A site made of strands and loops poses a mixed chemical problem: oily side chains sit beside charged ones, and a binder must cover the former without stranding polar groups that were content in water. Here the target is a DUF5675 domain-containing protein from Pseudomonadota, and the binder is a nanobody. Every structure and outcome below is a model's prediction, untested by experiment.

Target sequence: MIKLLLETKTIPGVATFGQLFVNGRHFAYSLELEWVNNAKNISCIPAGTYDLRWHSSPKFGMVLALYNLNLGVTLNGNSQRTYVYFHAGNTTADTTGCILLGKSWNPNLWGLDDSDTAIKEFYRLVDNNPGVTLEIKRL

Starting nanobody: QVQLQESGGGLVQAGGSLRLSCVASGRTIRPILSVWFRQAPGKERKFVAAIMAGNPSYAESVKGRFTISRDNAKNTVHLQMNSLKPEDTAVYYCHSLFQGDPFIYWGKGTQVTVSS

Numbering runs sequentially along each chain, without an antibody scheme. Mutations are always the binder's, and each candidate is made from, and compared with, the running best. That is initially the starting nanobody, which the model cannot place reliably on the target.

## Candidate 1

What does L33K+N55I+P102K do, with one mutation in each binding loop (CDR1, CDR2 and CDR3)? It is predicted to bind worse than the start. It adds two positive charges and trades an amide for a hydrocarbon, but the placement stays uncertain, so no contact can explain the result.

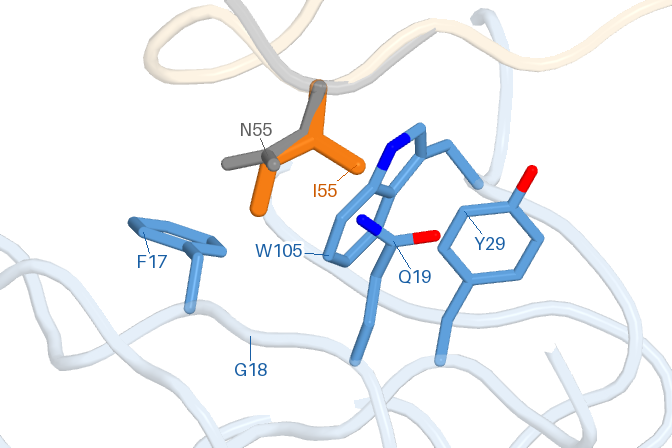
N55I near target F17, Y29 and W105, with the old binder laid onto the new pose; in close-ups, old side chains are gray, new ones orange and target residues blue. Here and below, any dashes link polar atoms that lie close in one sampled model; some don't hold up in repeat predictions, and the text doesn't count them.

## Candidate 2

How does M52W+D101E+F103E fare? By the model, it is less likely to bind. CDR2 gains a large ring, while CDR3 lengthens one acid and acquires another. Again there is no dependable pose to interpret.

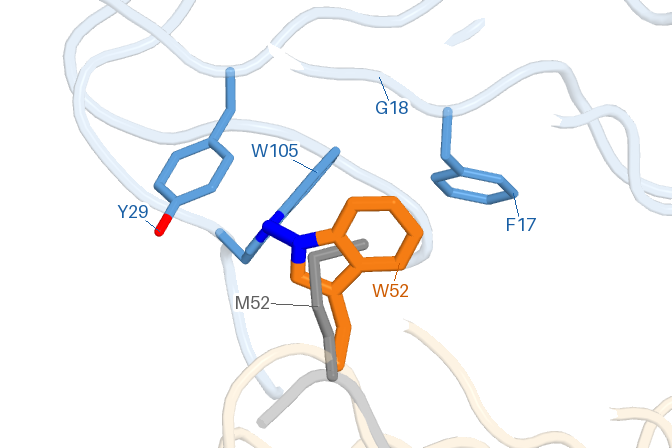
M52W near target F17, Y29 and W105, with the old binder laid onto the new pose.

## Candidate 3

What follows from A50V+F103Q? This pair is predicted to bind worse. A bulkier CDR2 side chain and an amide in place of a CDR3 ring leave the docking unresolved, and the start remains the running best.

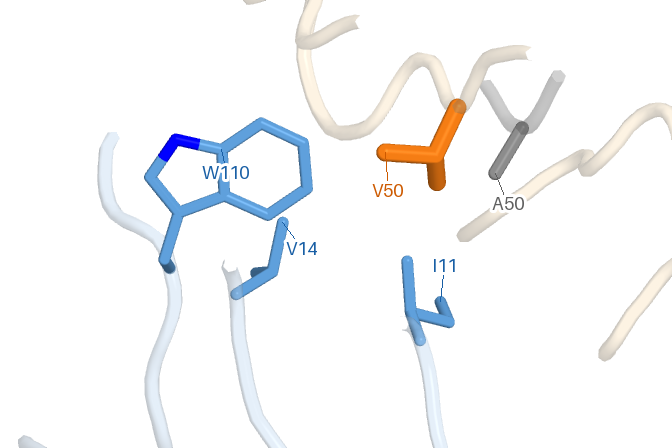
A50V with target I11, V14 and W110.

## Candidate 4

What happens with I104D alone, in CDR3? The candidate is predicted to bind better and becomes the running best. The model now settles on a pose, with D104 against target L139. An acid touching a leucine does not explain the gain, although the improvement belongs to this one mutation.

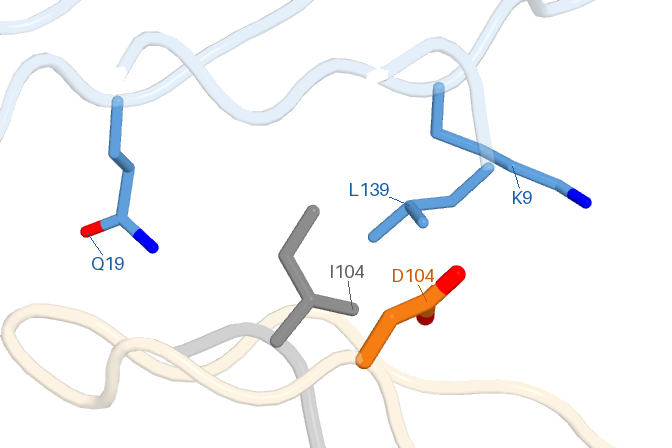
I104D with target K9, Q19 and L139.

## Candidate 5

How does S57K+L97F+F103L compare? The model finds it more likely to bind, and all three mutations carry forward. In CDR2, K57 keeps serine's contact with target W110 and also reaches V14, while binder A50 now meets W110. In CDR3, L97 only grazed target Q19 and W105, whereas F97 lies against K9. Position 103 stays marginal, near target E7. Fuller nonpolar contact may explain the gain, but the credit is shared.

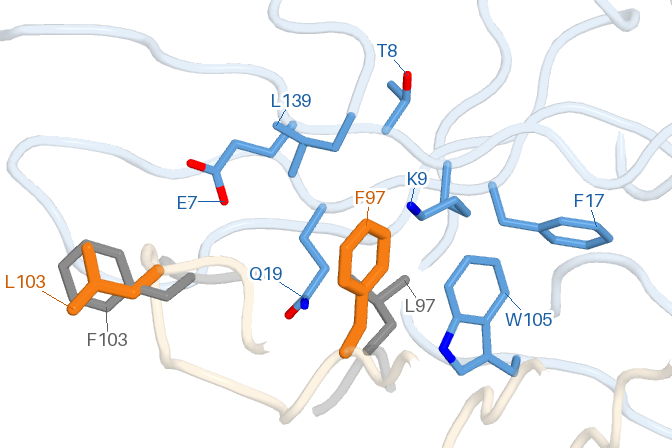
L97F and F103L with target E7, K9, Q19 and W105.

## Candidate 6

What is the effect of I51L+N55D in CDR2? It is predicted to bind far worse. Either residue at 51 only brushes target W110. D55 keeps asparagine's backbone hydrogen bond to W110 and adds another bond to it, but loses the contact with P107. A charge may be costly to shield from water here, though the two mutations are not separated.

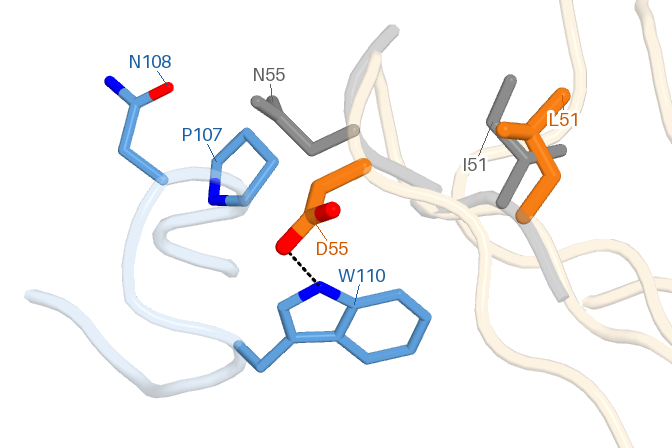
N55D and I51L with target P107, N108 and W110.

## Candidate 7

Where does P56F+F97Y+D101T lead? Binding is less likely, by the model. Y97 retains the contact with target K9, reaches F17 and W105, and hydrogen-bonds to the backbone of K9 and F17. Positions 56 and 101 remain peripheral. Binder L33, however, loses target W110, which may offset those gains; a richer set of contacts at one residue need not improve the whole.

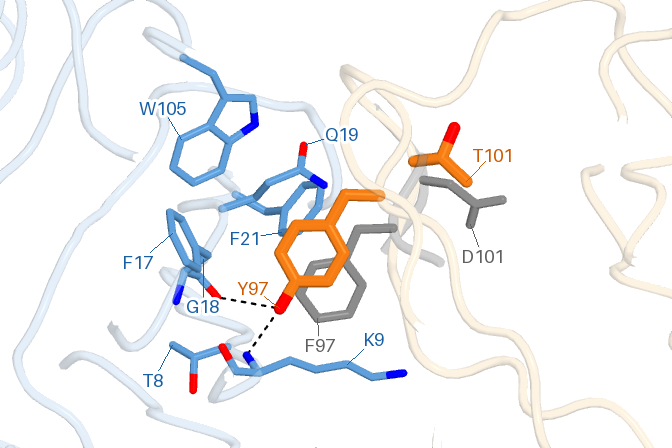
F97Y and D101T with target K9, F17, Q19 and W105.

## Candidate 8

What does M52W do by itself? It is predicted to bind worse. Methionine lay against target F17, W105, P107 and W110. Tryptophan exchanges P107 for L109 and G111 and hydrogen-bonds to the backbone of N106 and L109.

The pose shifts, giving binder D104 a salt bridge with target K9, but binder F98 and G100 lose their backbone hydrogen bonds to target Q19. Fitting the ring into CDR2 seems to cost this CDR3 its hold.

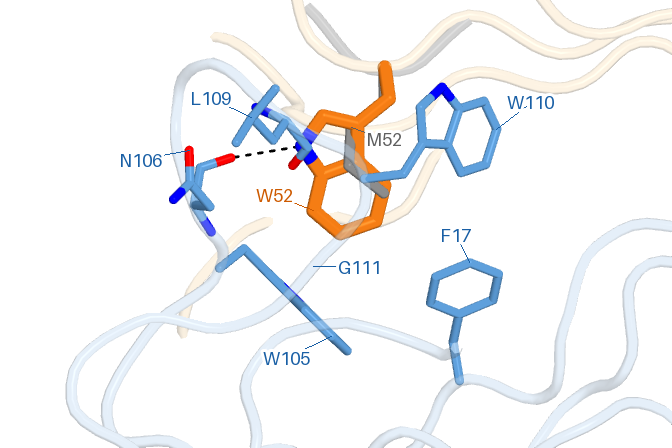
M52W with target W105, N106, L109 and W110, with the old binder laid onto the new pose.

## Candidate 9

How does N55T+Q99P+G100N turn out? The model rates it less likely to bind. T55 touches target W110 but gives up the backbone hydrogen bond to it and the contact with P107. P99 only skims target Y29, where glutamine rested. N100 meets target H26, and neither it nor binder F98 bonds to Q19 any longer. Losing backbone anchors in both loops is a plausible cause.

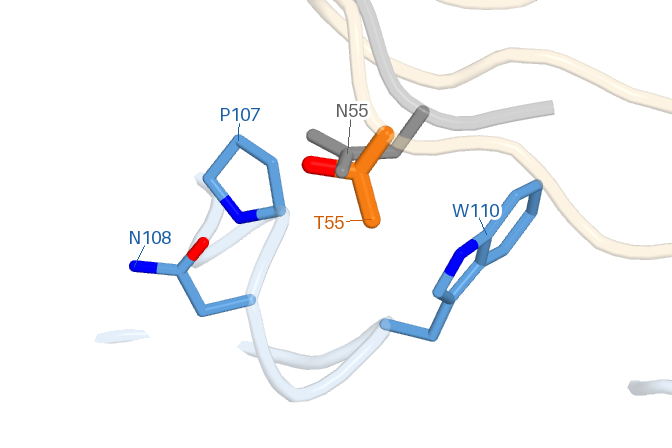
N55T with target P107, N108 and W110.

## Candidate 10

What comes of M52W+G100K+P102L? This candidate is predicted to bind far better and becomes the running best. P102 had merely skirted target E7, F21 and G24. In a shifted pose, L102 lies along T8, F17 and G18 and makes a backbone hydrogen bond to K9; unlike proline, leucine has a backbone NH to offer. K100 preserves the bond to target Q19 and adds contact with Y29.

W52 leaves target P107, reaches G111 and bonds to the N106 backbone, while binder framework residues F37 and F47 cover target P12, G13 and V14. Since M52W alone fared worse, one or both CDR3 mutations make the difference, perhaps by securing that loop in the shifted pose.

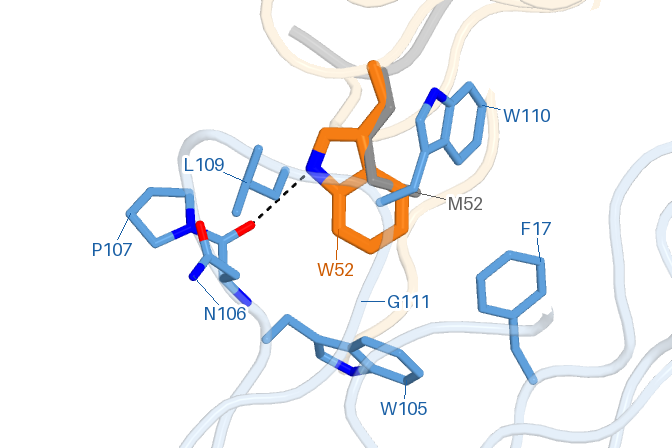
M52W with target F17, W105, N106 and W110, with the old binder laid onto the new pose.

## Candidate 11

What about A53L+F97W, which enlarges a residue in both CDR2 and CDR3? Predicted binding is far worse. L53 meets target P107 instead of N108, and W97 keeps K9 and F17 but loses I11. Binder N55 and K57 lose hydrogen bonds to the target backbone at N108 and G13. The added bulk may push the loops out of position.

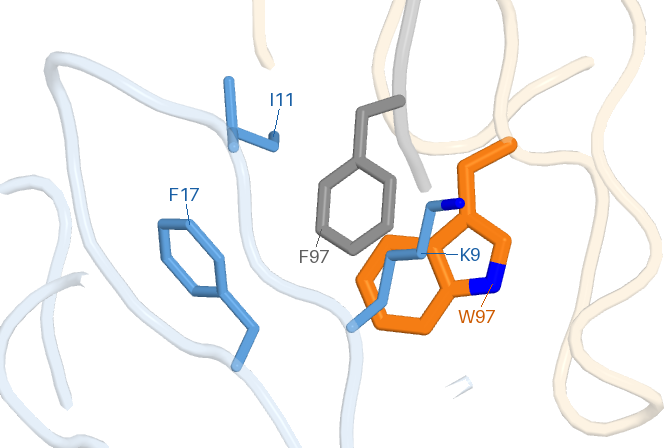
F97W with target K9, I11 and F17.

## Candidate 12

How does the model respond to D104R? It finds the nanobody far less likely to bind. D104 forms a salt bridge with target K9 in the running best, whereas R104 makes only glancing contact with K9 and L139. Binder F47 also slips off target P12 and G13. Replacing attraction with like charges is the probable cause, and no other mutation shares the blame.

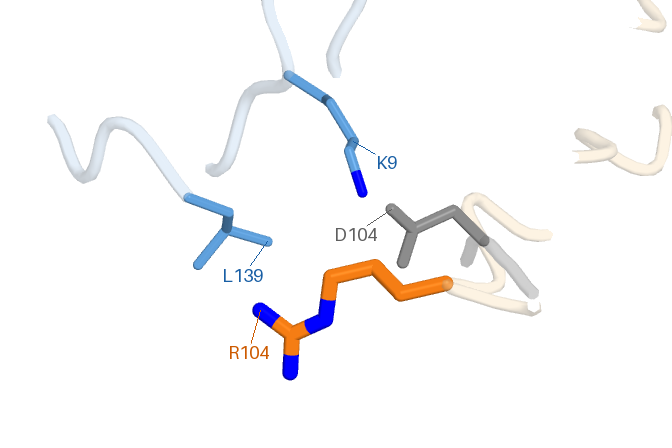
D104R with target K9 and L139, with the old binder laid onto the new pose.

## Candidate 13

What results from L33R+A50G+Q99L? The combination is predicted to bind far worse. In CDR1, R33 keeps leucine's target neighbours, I11, F17 and W110, probably an unwelcome setting for a charge. G50 has no methyl group and nearly loses W110, while L99 retains glutamine's contacts with F17 and W105. Binder N55 also loses its bond to the target N108 backbone. Any of these changes could contribute.

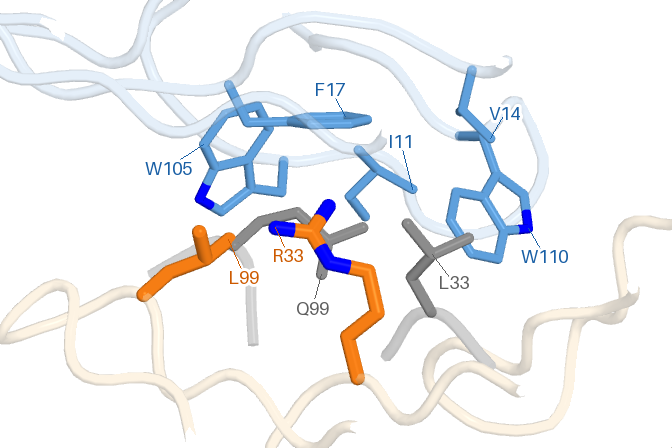
L33R and Q99L with target I11, F17, W105 and W110.

## Candidate 14

How does L33I+Q99P perform? It is more likely to bind, by the model, and takes over as the running best. I33 keeps target I11, F17 and W110 covered, and binder V35 now reaches I11. P99 gives up F17 but stays against W105 and gains a backbone hydrogen bond to it.

Proline may hold CDR3 in a suitable shape, though neither mutation is tested alone. Q99P also appeared in candidate 9, but with different partners and facing different target residues.

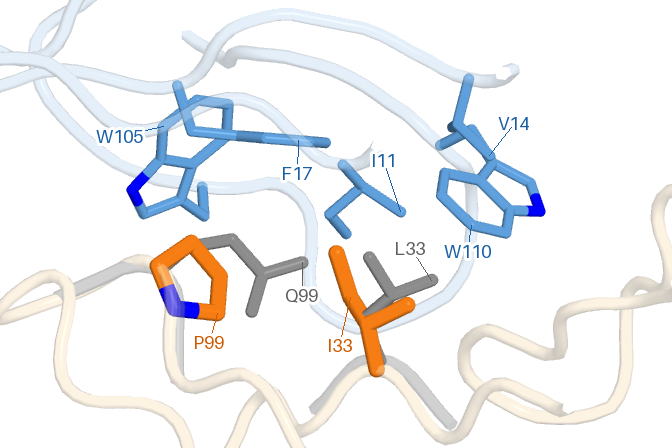
L33I and Q99P with target I11, F17, W105 and W110.

## Candidate 15

What does W52Y+P99V bring? Predicted binding is about the same, so the running best stays. Y52 loses the contact with target W105 and the bond to L109, but still touches L109 and W110 and bonds to the N106 backbone. V99 preserves the bond to W105 and adds contact with F17. Both replacements seem able to do the essential work, unless their effects cancel.

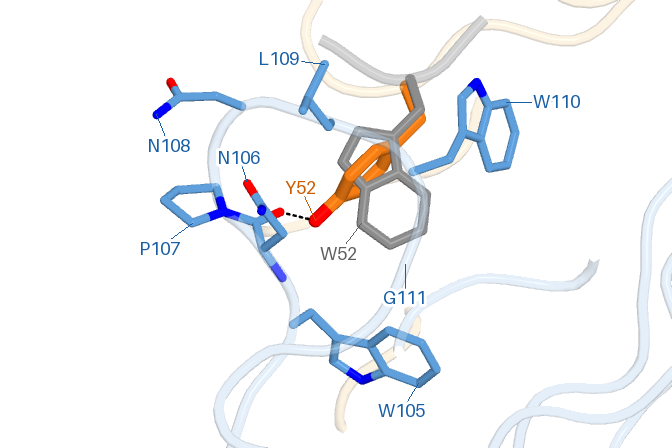
W52Y with target N106, L109 and W110.

## Candidate 16

What is the outcome of W52S+D101H? The model predicts that it binds worse. S52 still touches target W110 and bonds to the P107 backbone, but abandons W105, N106 and L109. Position 101 only brushes target Q19 either way, so the missing ring is the likelier cause.

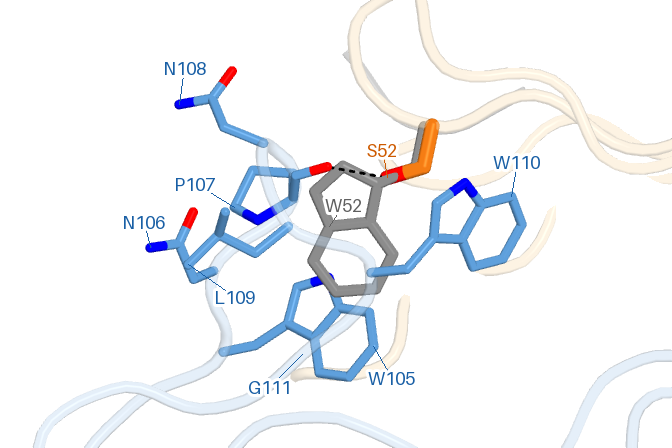
W52S with target W105, P107, L109 and W110.

## Candidate 17

Where does W52F+L102P leave the design? It is far less likely to bind, by the model. F52 contacts target W105, P107 and W110, but its ring has no donor for the backbone of N106 or L109. P102 loses the backbone bond to target K9 and the broad contact from E7 and T8 to F17, G18 and Q19. Both loops lose anchors, so neither mutation can be singled out.

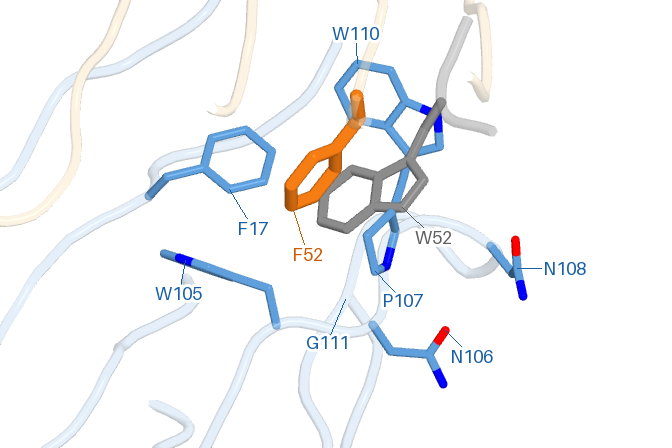
W52F with target W105, N106, P107 and W110.

## What the target wants

The overall best is candidate 14, L33I+M52W+S57K+L97F+Q99P+G100K+P102L+F103L+I104D relative to the start. It has a confidently modelled interface and is predicted to bind far better than the starting nanobody.

Final sequence: QVQLQESGGGLVQAGGSLRLSCVASGRTIRPIISVWFRQAPGKERKFVAAIWAGNPKYAESVKGRFTISRDNAKNTVHLQMNSLKPEDTAVYYCHSFFPKDLLDYWGKGTQVTVSS

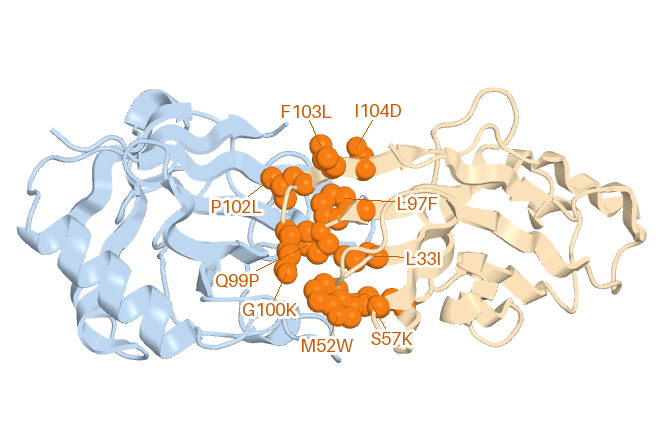
The final complex, with the target pale blue, the binder pale orange and side chains that differ from the start as orange spheres.

The predictions favor nonpolar cover for target I11, F17 and W110, supplied by binder I33, V35, A50 and F97, with framework F37 and F47 over target P12 to V14. Binder K57 lies across target V14 and W110. Against the target loop from W105 to W110, they favor a hydrogen-bonding aromatic at binder 52, tryptophan or possibly tyrosine, with a small residue at 53 and asparagine at 55.

In CDR3, they favor proline or possibly valine at 99, K100 and L102, whose backbones bond to target W105, Q19 and K9 respectively, and an acid at 104 facing K9. The preference for W52 depends on this remodelled loop.

The clearest thing to avoid is a positive charge at binder 104. Mutations tested only in combination also argue against a charge at 33 or 55, extra bulk at 53 or 97, and proline at 102. New contacts tend not to pay, in the model, when they cost existing backbone hydrogen bonds.